# Fitting a nanobody to the loops of a Streptomyces DUF4304 protein

The site on this DUF4304 domain-containing protein, from an unclassified Streptomyces, is a chemical patchwork. Loops rich in glycine and asparagine expose polar groups, while aromatic rings and charged side chains lie close by. A binder has to cover the greasy parts without stranding the polar ones.

Target, possibly one domain of the protein: METTSEVFAGAVRAGIEPGLRRLGFVGSRGCFELRDPEVWRLLGIQKAGGSSSSRVRFTVNVMIMDKSVWEEARTGFSKAPARPNPNNVYGQWGRPRRIGALLPGGVDHWWEVTARTSPERLAAGVLSAVEDYALPFLRGGTP

Starting nanobody: QVQLQESGGGLVQPGGSLRLSCAASGTIIDFDNMGWYRQAPGKERELVASIWYGDETLYAESVEGRFTISRDNVKNTLYLQMNSLKPEDTAMYYCRDVYWNSWGQGTQVTVSS

Co-folded model of the target and the binder:
Amino acid sequence: METTSEVFAGAVRAGIEPGLRRLGFVGSRGCFELRDPEVWRLLGIQKAGGSSSSRVRFTVNVMIMDKSVWEEARTGFSKAPARPNPNNVYGQWGRPRRIGALLPGGVDHWWEVTARTSPERLAAGVLSAVEDYALPFLRGGTP
Amino acid sequence: QVQLQESGGGLVQPGGSLRLSCAASGTIIDFDNMGWYRQAPGKERELVASIWYGDETLYAESVEGRFTISRDNVKNTLYLQMNSLKPEDTAMYYCRDVYWNSWGQGTQVTVSS
Repeated sequence: METTSEVFAGAVRAGIEPGLRRLGFVGSRGCFELRDPEVWRLLGIQKAGGSSSSRVRFTVNVMIMDKSVWEEARTGFSKAPARPNPNNVYGQWGRPRRIGALLPGGVDHWWEVTARTSPERLAAGVLSAVEDYALPFLRGGTP
Repeated sequence: QVQLQESGGGLVQPGGSLRLSCAASGTIIDFDNMGWYRQAPGKERELVASIWYGDETLYAESVEGRFTISRDNVKNTLYLQMNSLKPEDTAMYYCRDVYWNSWGQGTQVTVSS
């Protein structure tokens, strides 16, 4: 029997990440970007923490951050990375959004994975949301 | 929506310690992307510490080594342990999920001799 964690990892590796690359993202391990010389345009897959081993929840975060703004901002953090992580909190810098805020209705949105989840349908739903709502935000660049 | 309530502030002498708590209630799906912020009089709010999935953390350079962020995802509670407090740490402290643009009332920390 495939575990919930195995279903999630398989859907990400085999469906979601390749689909993100087809949409023009580069990256791996749940962190992706649309390359731009002046702006970080980032997408992250974030798994929720929790005590349940039978259910994985995850969402998609996006972030737009001028590269020059990030270089100035990162001097205030002891271990800030050269590229910001779209799944992290950096205070007032950048324009982070969770995908639920970009969907019609504007309500927090998490996908739920159980042992019976179809990885293919899960991936298709995620990629549709990214293409229809996250991509326009990342490409348009407005708050 | 998530409602956040900070507590644990107070008046403390330099070198002292405080532990802040942030209790979350309401519809809670994600408690993995939380941060502590502070605002001193006449200054903008600044990020003090953040914590994300896998318990990875980030600290402002001014508090590194003195402050520790942690959480309890069962209780939906965020903590900030503040040690070796300095007068410069005097501020109103807030917790929030950065993705939802709301702030609580905060808890005052005053470090004074």

Numbering is sequential along each chain, not an antibody scheme. Every structure and verdict here is computed, with no assay behind it. Each design is built on and compared with the best so far, the incumbent, and all substitutions are in the binder.

## Design 1: N33F and Y59R

With N33F and Y59R, the binder is predicted to bind much less strongly. In the incumbent, CDR1's N33 hydrogen-bonds to target Q46, and CDR2's Y59 bonds through its backbone to target S78. The variant has no reliable pose. Phenylalanine cannot replace the amide's hydrogen bond, but the pair leaves the cause open.

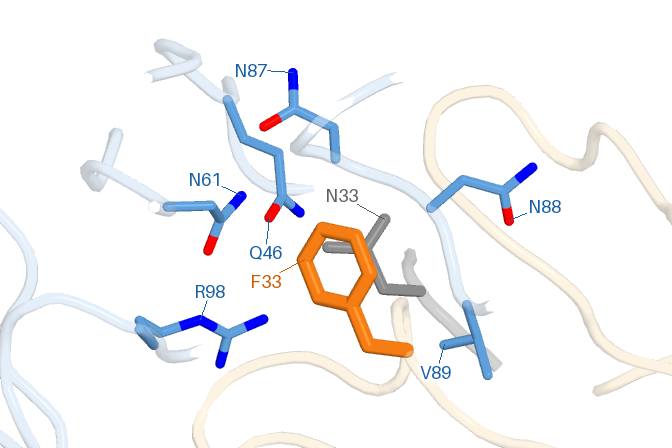
N33F near target Q46, N87 and R98, with the old side chain gray, the new one orange and target residues blue. Only one of the repeated predictions is pictured each time, with dashes for its possible hydrogen bonds; only those that persist from model to model count as bonds in the text.

## Design 2: N33D

N33D alone is expected to weaken binding sharply, and again the model cannot place the binder confidently. Aspartate keeps asparagine's shape but swaps a hydrogen-bond donor for a negative charge. I infer that this spot beside target Q46 accommodates an acid poorly.

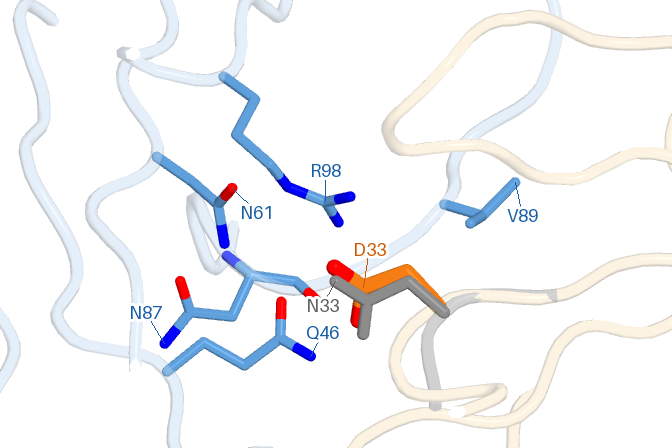
N33D laid onto the earlier design's pose, near target Q46, V89 and R98.

## Design 3: D32S and Y99W

D32S with Y99W is likely a setback for predicted binding. Binder D32 starts out bonded to the backbone of target G49. In CDR3, Y99 rests against target N61, P96, R97 and R98 and bonds to the backbone of P86. Without a dependable pose for the variant, I cannot separate the lost charge from the larger ring.

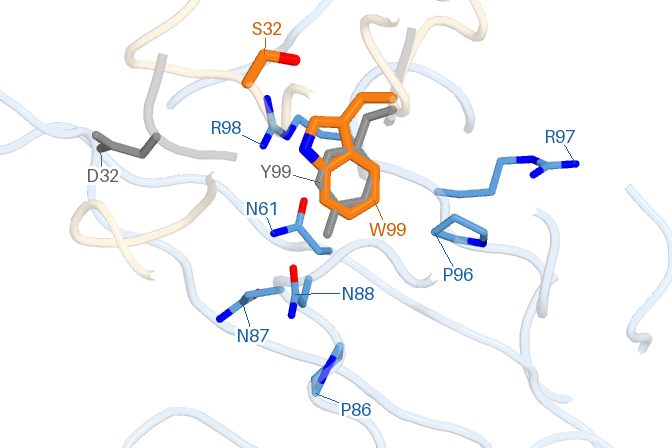
Y99W and D32S, with target N61, P86, P96 and R98.

## Design 4: I29W and Y99F

Modelled engagement by the I29W/Y99F variant persists essentially unchanged. W29 keeps the isoleucine's contact with target W110 and adds R57. F99, lacking a hydroxyl, gives up the bond to target P86 and lies against N61, N87, V89 and R98. Binder D30 loses its bond to target Q46 and sits near the like-charged D108, so gains and losses may cancel.

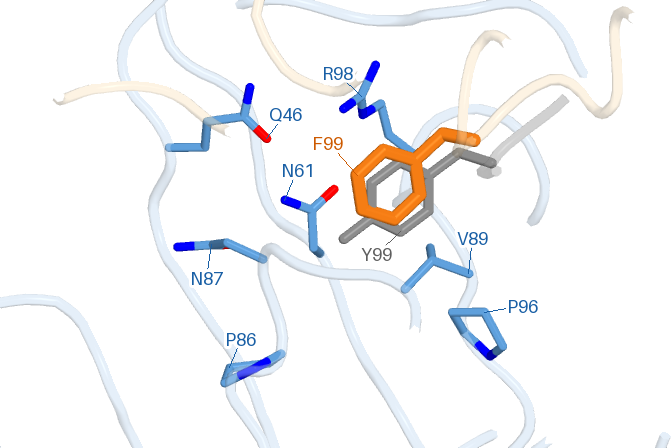
Y99F among target N61, P86, N87, V89 and R98.

## Design 5: S50K and Y53W

If S50K and Y53W go into CDR2, predicted binding becomes much weaker. The incumbent's S50 hydrogen-bonds to target N88, and Y53 leans on target K47 and A48. No convincing pose survives. A long, charged lysine may not fit where serine does, though the tryptophan could also contribute.

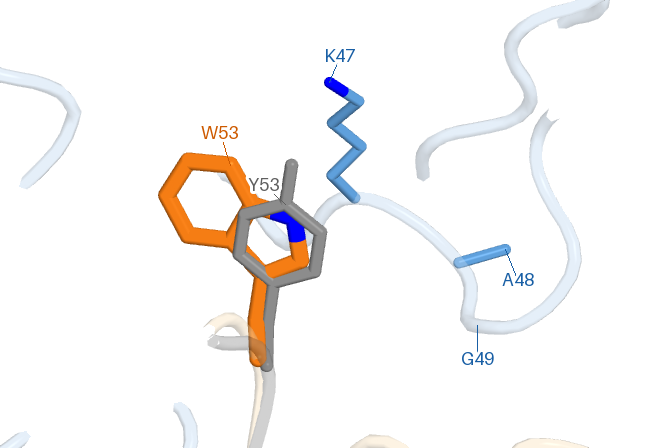
Y53W beside target K47, A48 and G49.

## Design 6: M34F

M34F is expected to leave binding about as is. Neither side chain at this CDR1 position makes steady target contact. Binder D30 loses its salt bridge to target R98, and binder W52 comes away from target N85 and N87, suggesting these contacts are dispensable here.

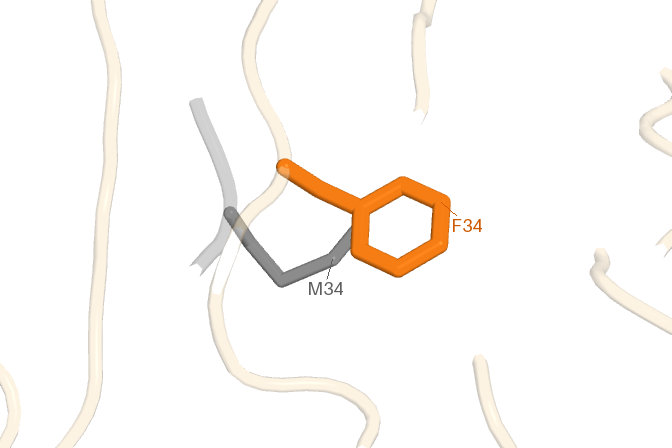
M34F, with no target residue close enough to draw.

## Design 7: Y53L and Y99N

Y53L with Y99N is likely a wash in the model. L53 lets go of target K47 and A48, while N99 keeps only target R98 from the tyrosine's broad footprint. The contacts do not explain why shedding both rings costs so little.

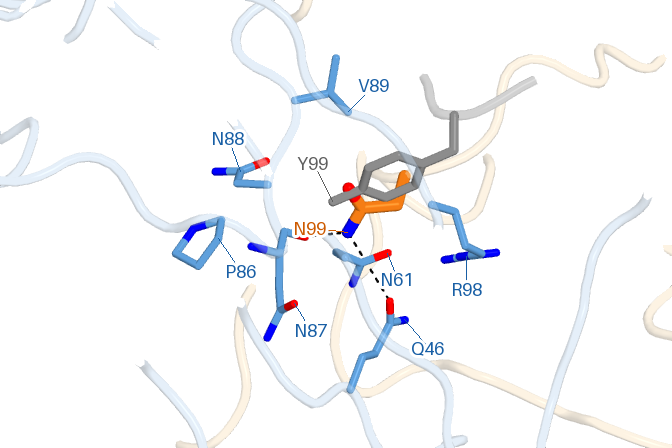
Y99N near target N61, P86, V89 and R98.

## Design 8: I29E and L58I

Predicted engagement by the I29E/L58I variant wanes. Both original residues cover target aromatics: I29 meets W110, and CDR2's L58 meets F77 and Y90. The variant's pose is uncertain. Either a charge against tryptophan or a branch nearer the backbone could spoil that packing.

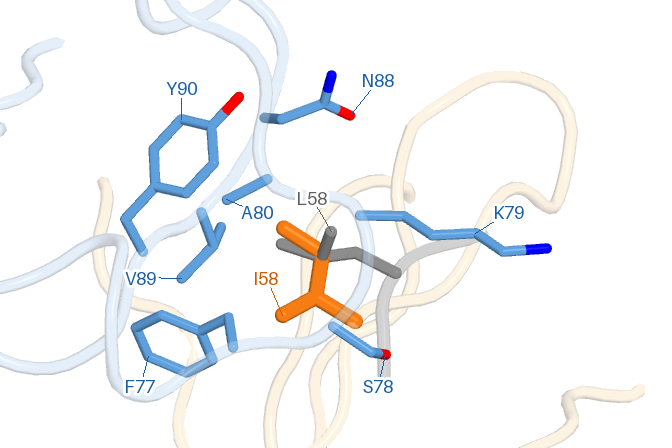
L58I beside target F77, A80 and Y90.

## Design 9: N33S and V98G

Given N33S and V98G, the binder is predicted to bind more strongly. Position 33 trades its bond to target Q46 for one to the backbone of N87, and G98 in CDR3 only grazes target V89, which the valine pressed against.

Binder D32 takes over target Q46, while binder D30 loses its bridge to target R98 and picks up the G49 backbone. Smaller side chains may let the loops settle differently, though neither substitution is isolated. This becomes the incumbent.

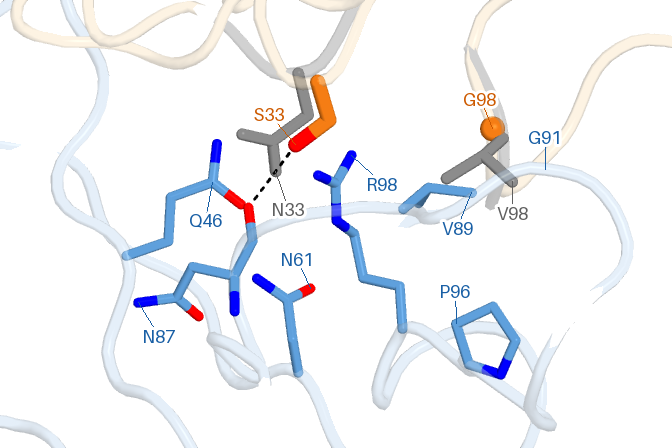
N33S and V98G, with target Q46, N87, V89 and R98.

## Design 10: W52F and Y99W

W52F with Y99W is expected to improve binding greatly. In CDR2, W52 touches target N87, whereas F52 lies against N88 and Y90. W99 keeps the tyrosine's packing on target N61, V89, P96, R97 and R98 and adds N87 and N88.

Binder S33 switches to the backbone of target V89, and framework Y37 bonds to that of G91. Shrinking one ring while enlarging the other may improve the fit around this loop. Since Y99W also appears in the weaker design 3, its context seems to matter. Both substitutions carry forward.

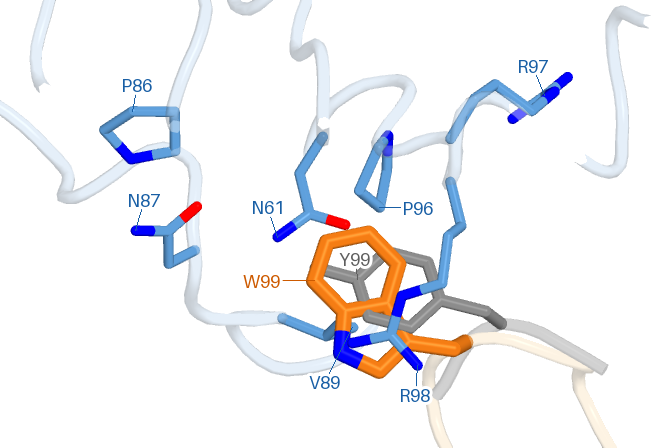
Y99W against target N61, N87, V89, P96 and R98.

## Design 11: S50W and W99T

S50W with W99T is likely a major setback for computed binding. The incumbent's S50 just brushes target V89, while W99 spreads from target N61 to R98. The variant finds no trustworthy pose. Crowding at 50, lost coverage at 99, or both could be responsible.

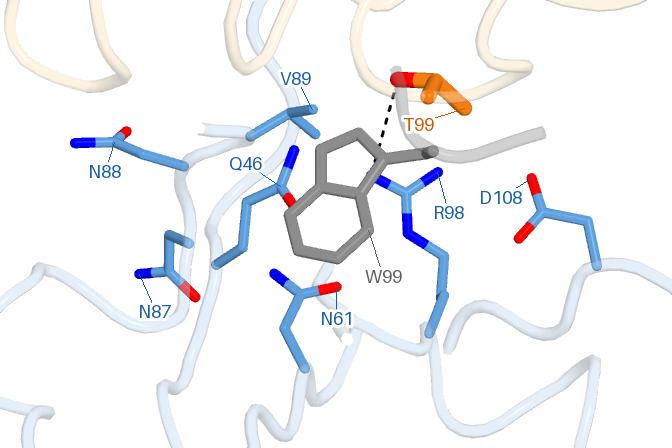
W99T near target N61, N87, V89 and R98.

## Design 12: Y53W and Y59R

Engagement by the Y53W/Y59R variant holds steady in the prediction. W53 turns a glancing contact into a hydrogen bond with the target K47 backbone, and R59, like the tyrosine, only skims target G76 and F77. Binder E64 loses its bond to target S78. This tolerance casts suspicion on N33F and S50K in designs 1 and 5, although the background differs.

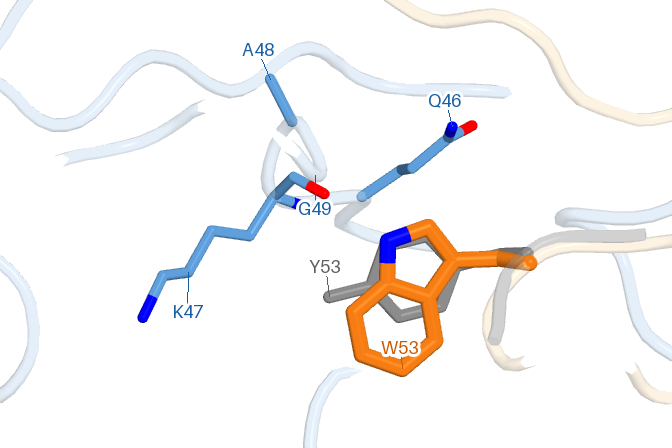
Y53W alongside target Q46, K47, A48 and G49.

## Design 13: R96S and W99Y

If edited by R96S and W99Y, the binder should bind far less strongly, according to the model. R96 in CDR3 bonds to the backbone of target G91, whereas serine makes no steady contact. Y99 regains the bond to target P86 but loses N87 and N88.

Binder D32 also releases target Q46 and R98, and binder S33 loses its bond to target V89. The damage appears to spread into CDR1, and cannot be pinned on either substitution.

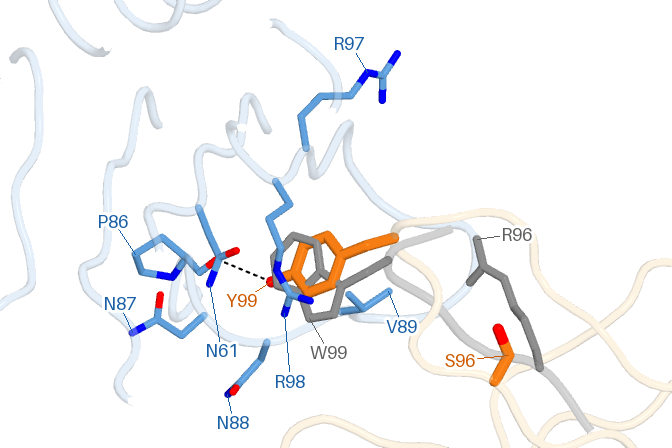
W99Y and R96S, with target P86, N87, N88 and R98.

## Design 14: F31D

F31D is expected to improve binding. In CDR1, F31 has no steady target contact. D31 bonds to the backbone of target G49, nestles against A48 and W110, and uses its own backbone to bond with target Q46 and R98.

Binder Y53 settles onto target Q46 and K47, while binder I29 and D30 leave target W110. Aspartate probably helps reseat the loop, since a short carboxylate suits exposed backbone NH groups. This single substitution earns the credit and joins the incumbent.

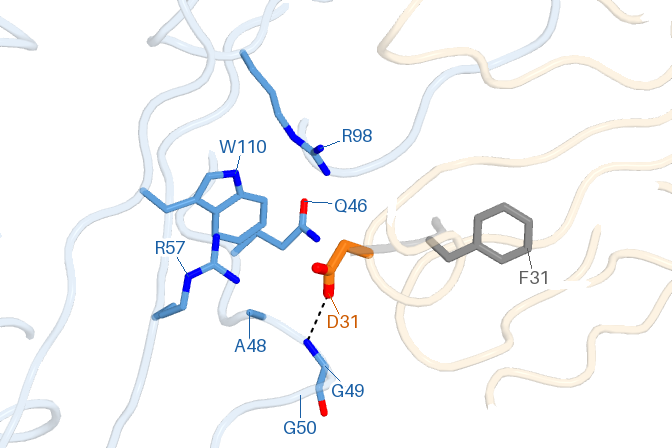
F31D among target Q46, A48, G49, R98 and W110.

## Design 15: S33E and F52Y

S33E with F52Y is likely a severe setback for predicted binding. S33 fits against target V89 and bonds to its backbone, and F52 covers target N88 and Y90. The variant cannot be placed with confidence. Another acid at 33 echoes design 2, but the added hydroxyl at 52 is not cleared.

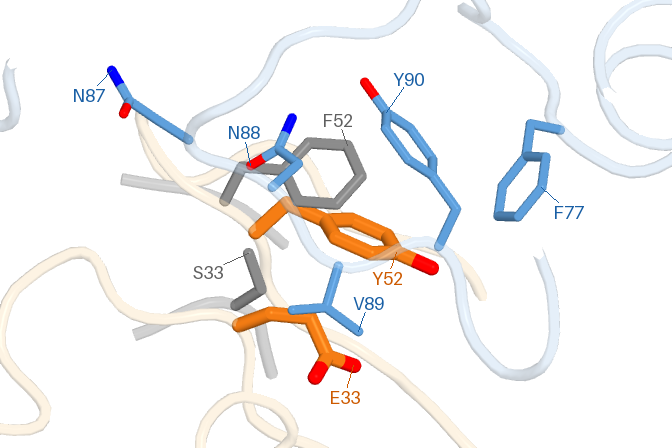
S33E and F52Y, with target N88, V89 and Y90.

## Design 16: D32A and Y59E

Computed engagement by the D32A/Y59E variant stays about level. Alanine forfeits the salt bridge to target R98, while E59, replacing a tyrosine that hardly touches the target, forms one with K79. Binder T57 also bonds to that lysine. One ion pair may offset the other, and the incumbent stays.

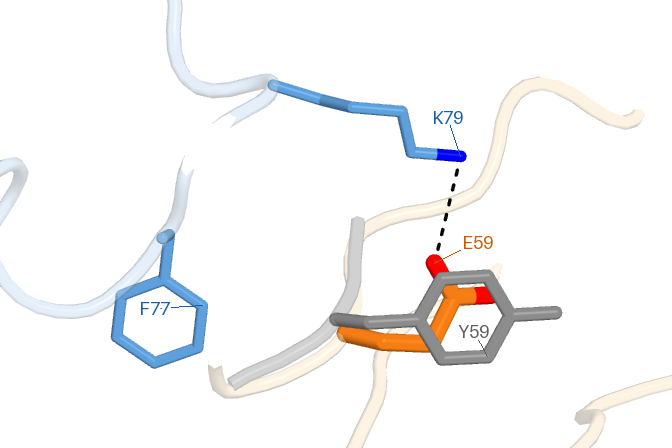
Y59E near target F77 and K79.

## The resulting binder

Design 14 is the overall best, carrying F31D, N33S, W52F, V98G and Y99W. Its interface is modelled confidently, and its predicted binding is far better than the start's.

Final sequence: QVQLQESGGGLVQPGGSLRLSCAASGTIIDDDSMGWYRQAPGKERELVASIFYGDETLYAESVEGRFTISRDNVKNTLYLQMNSLKPEDTAMYYCRDGWWNSWGQGTQVTVSS

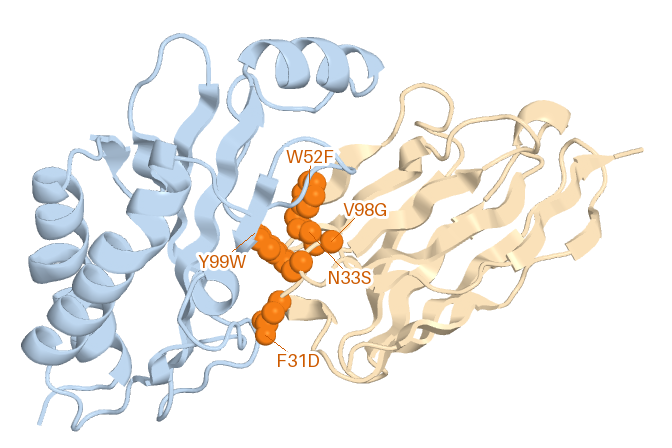
The final complex, target pale blue and binder pale orange, with side chains that differ from the start as orange spheres.

## What this target wants

The predictions favor a close fit around the target loop from N87 to G91. That means a small, neutral hydrogen bonder at binder position 33, phenylalanine at 52 and tryptophan at 99, which also covers target P96 to R98. These gains come in pairs, S33 with G98 and F52 with W99, so keep them together. Binder Y37 and R96 supply bonds to the target G91 backbone.

On one flank, the model favors aspartate at binder position 31, by target Q46 and G49. On the other, binder L47 and L58 provide hydrophobic cover for target F77. Binder positions 53 and 59 look more forgiving, and the salt bridge from binder D32 seems exchangeable.

Above all, avoid an acid at binder position 33. With less certainty, because the evidence comes from paired substitutions, the predictions also argue against bulk at 33 or 50 and against shrinking R96 or W99 once this interface has formed.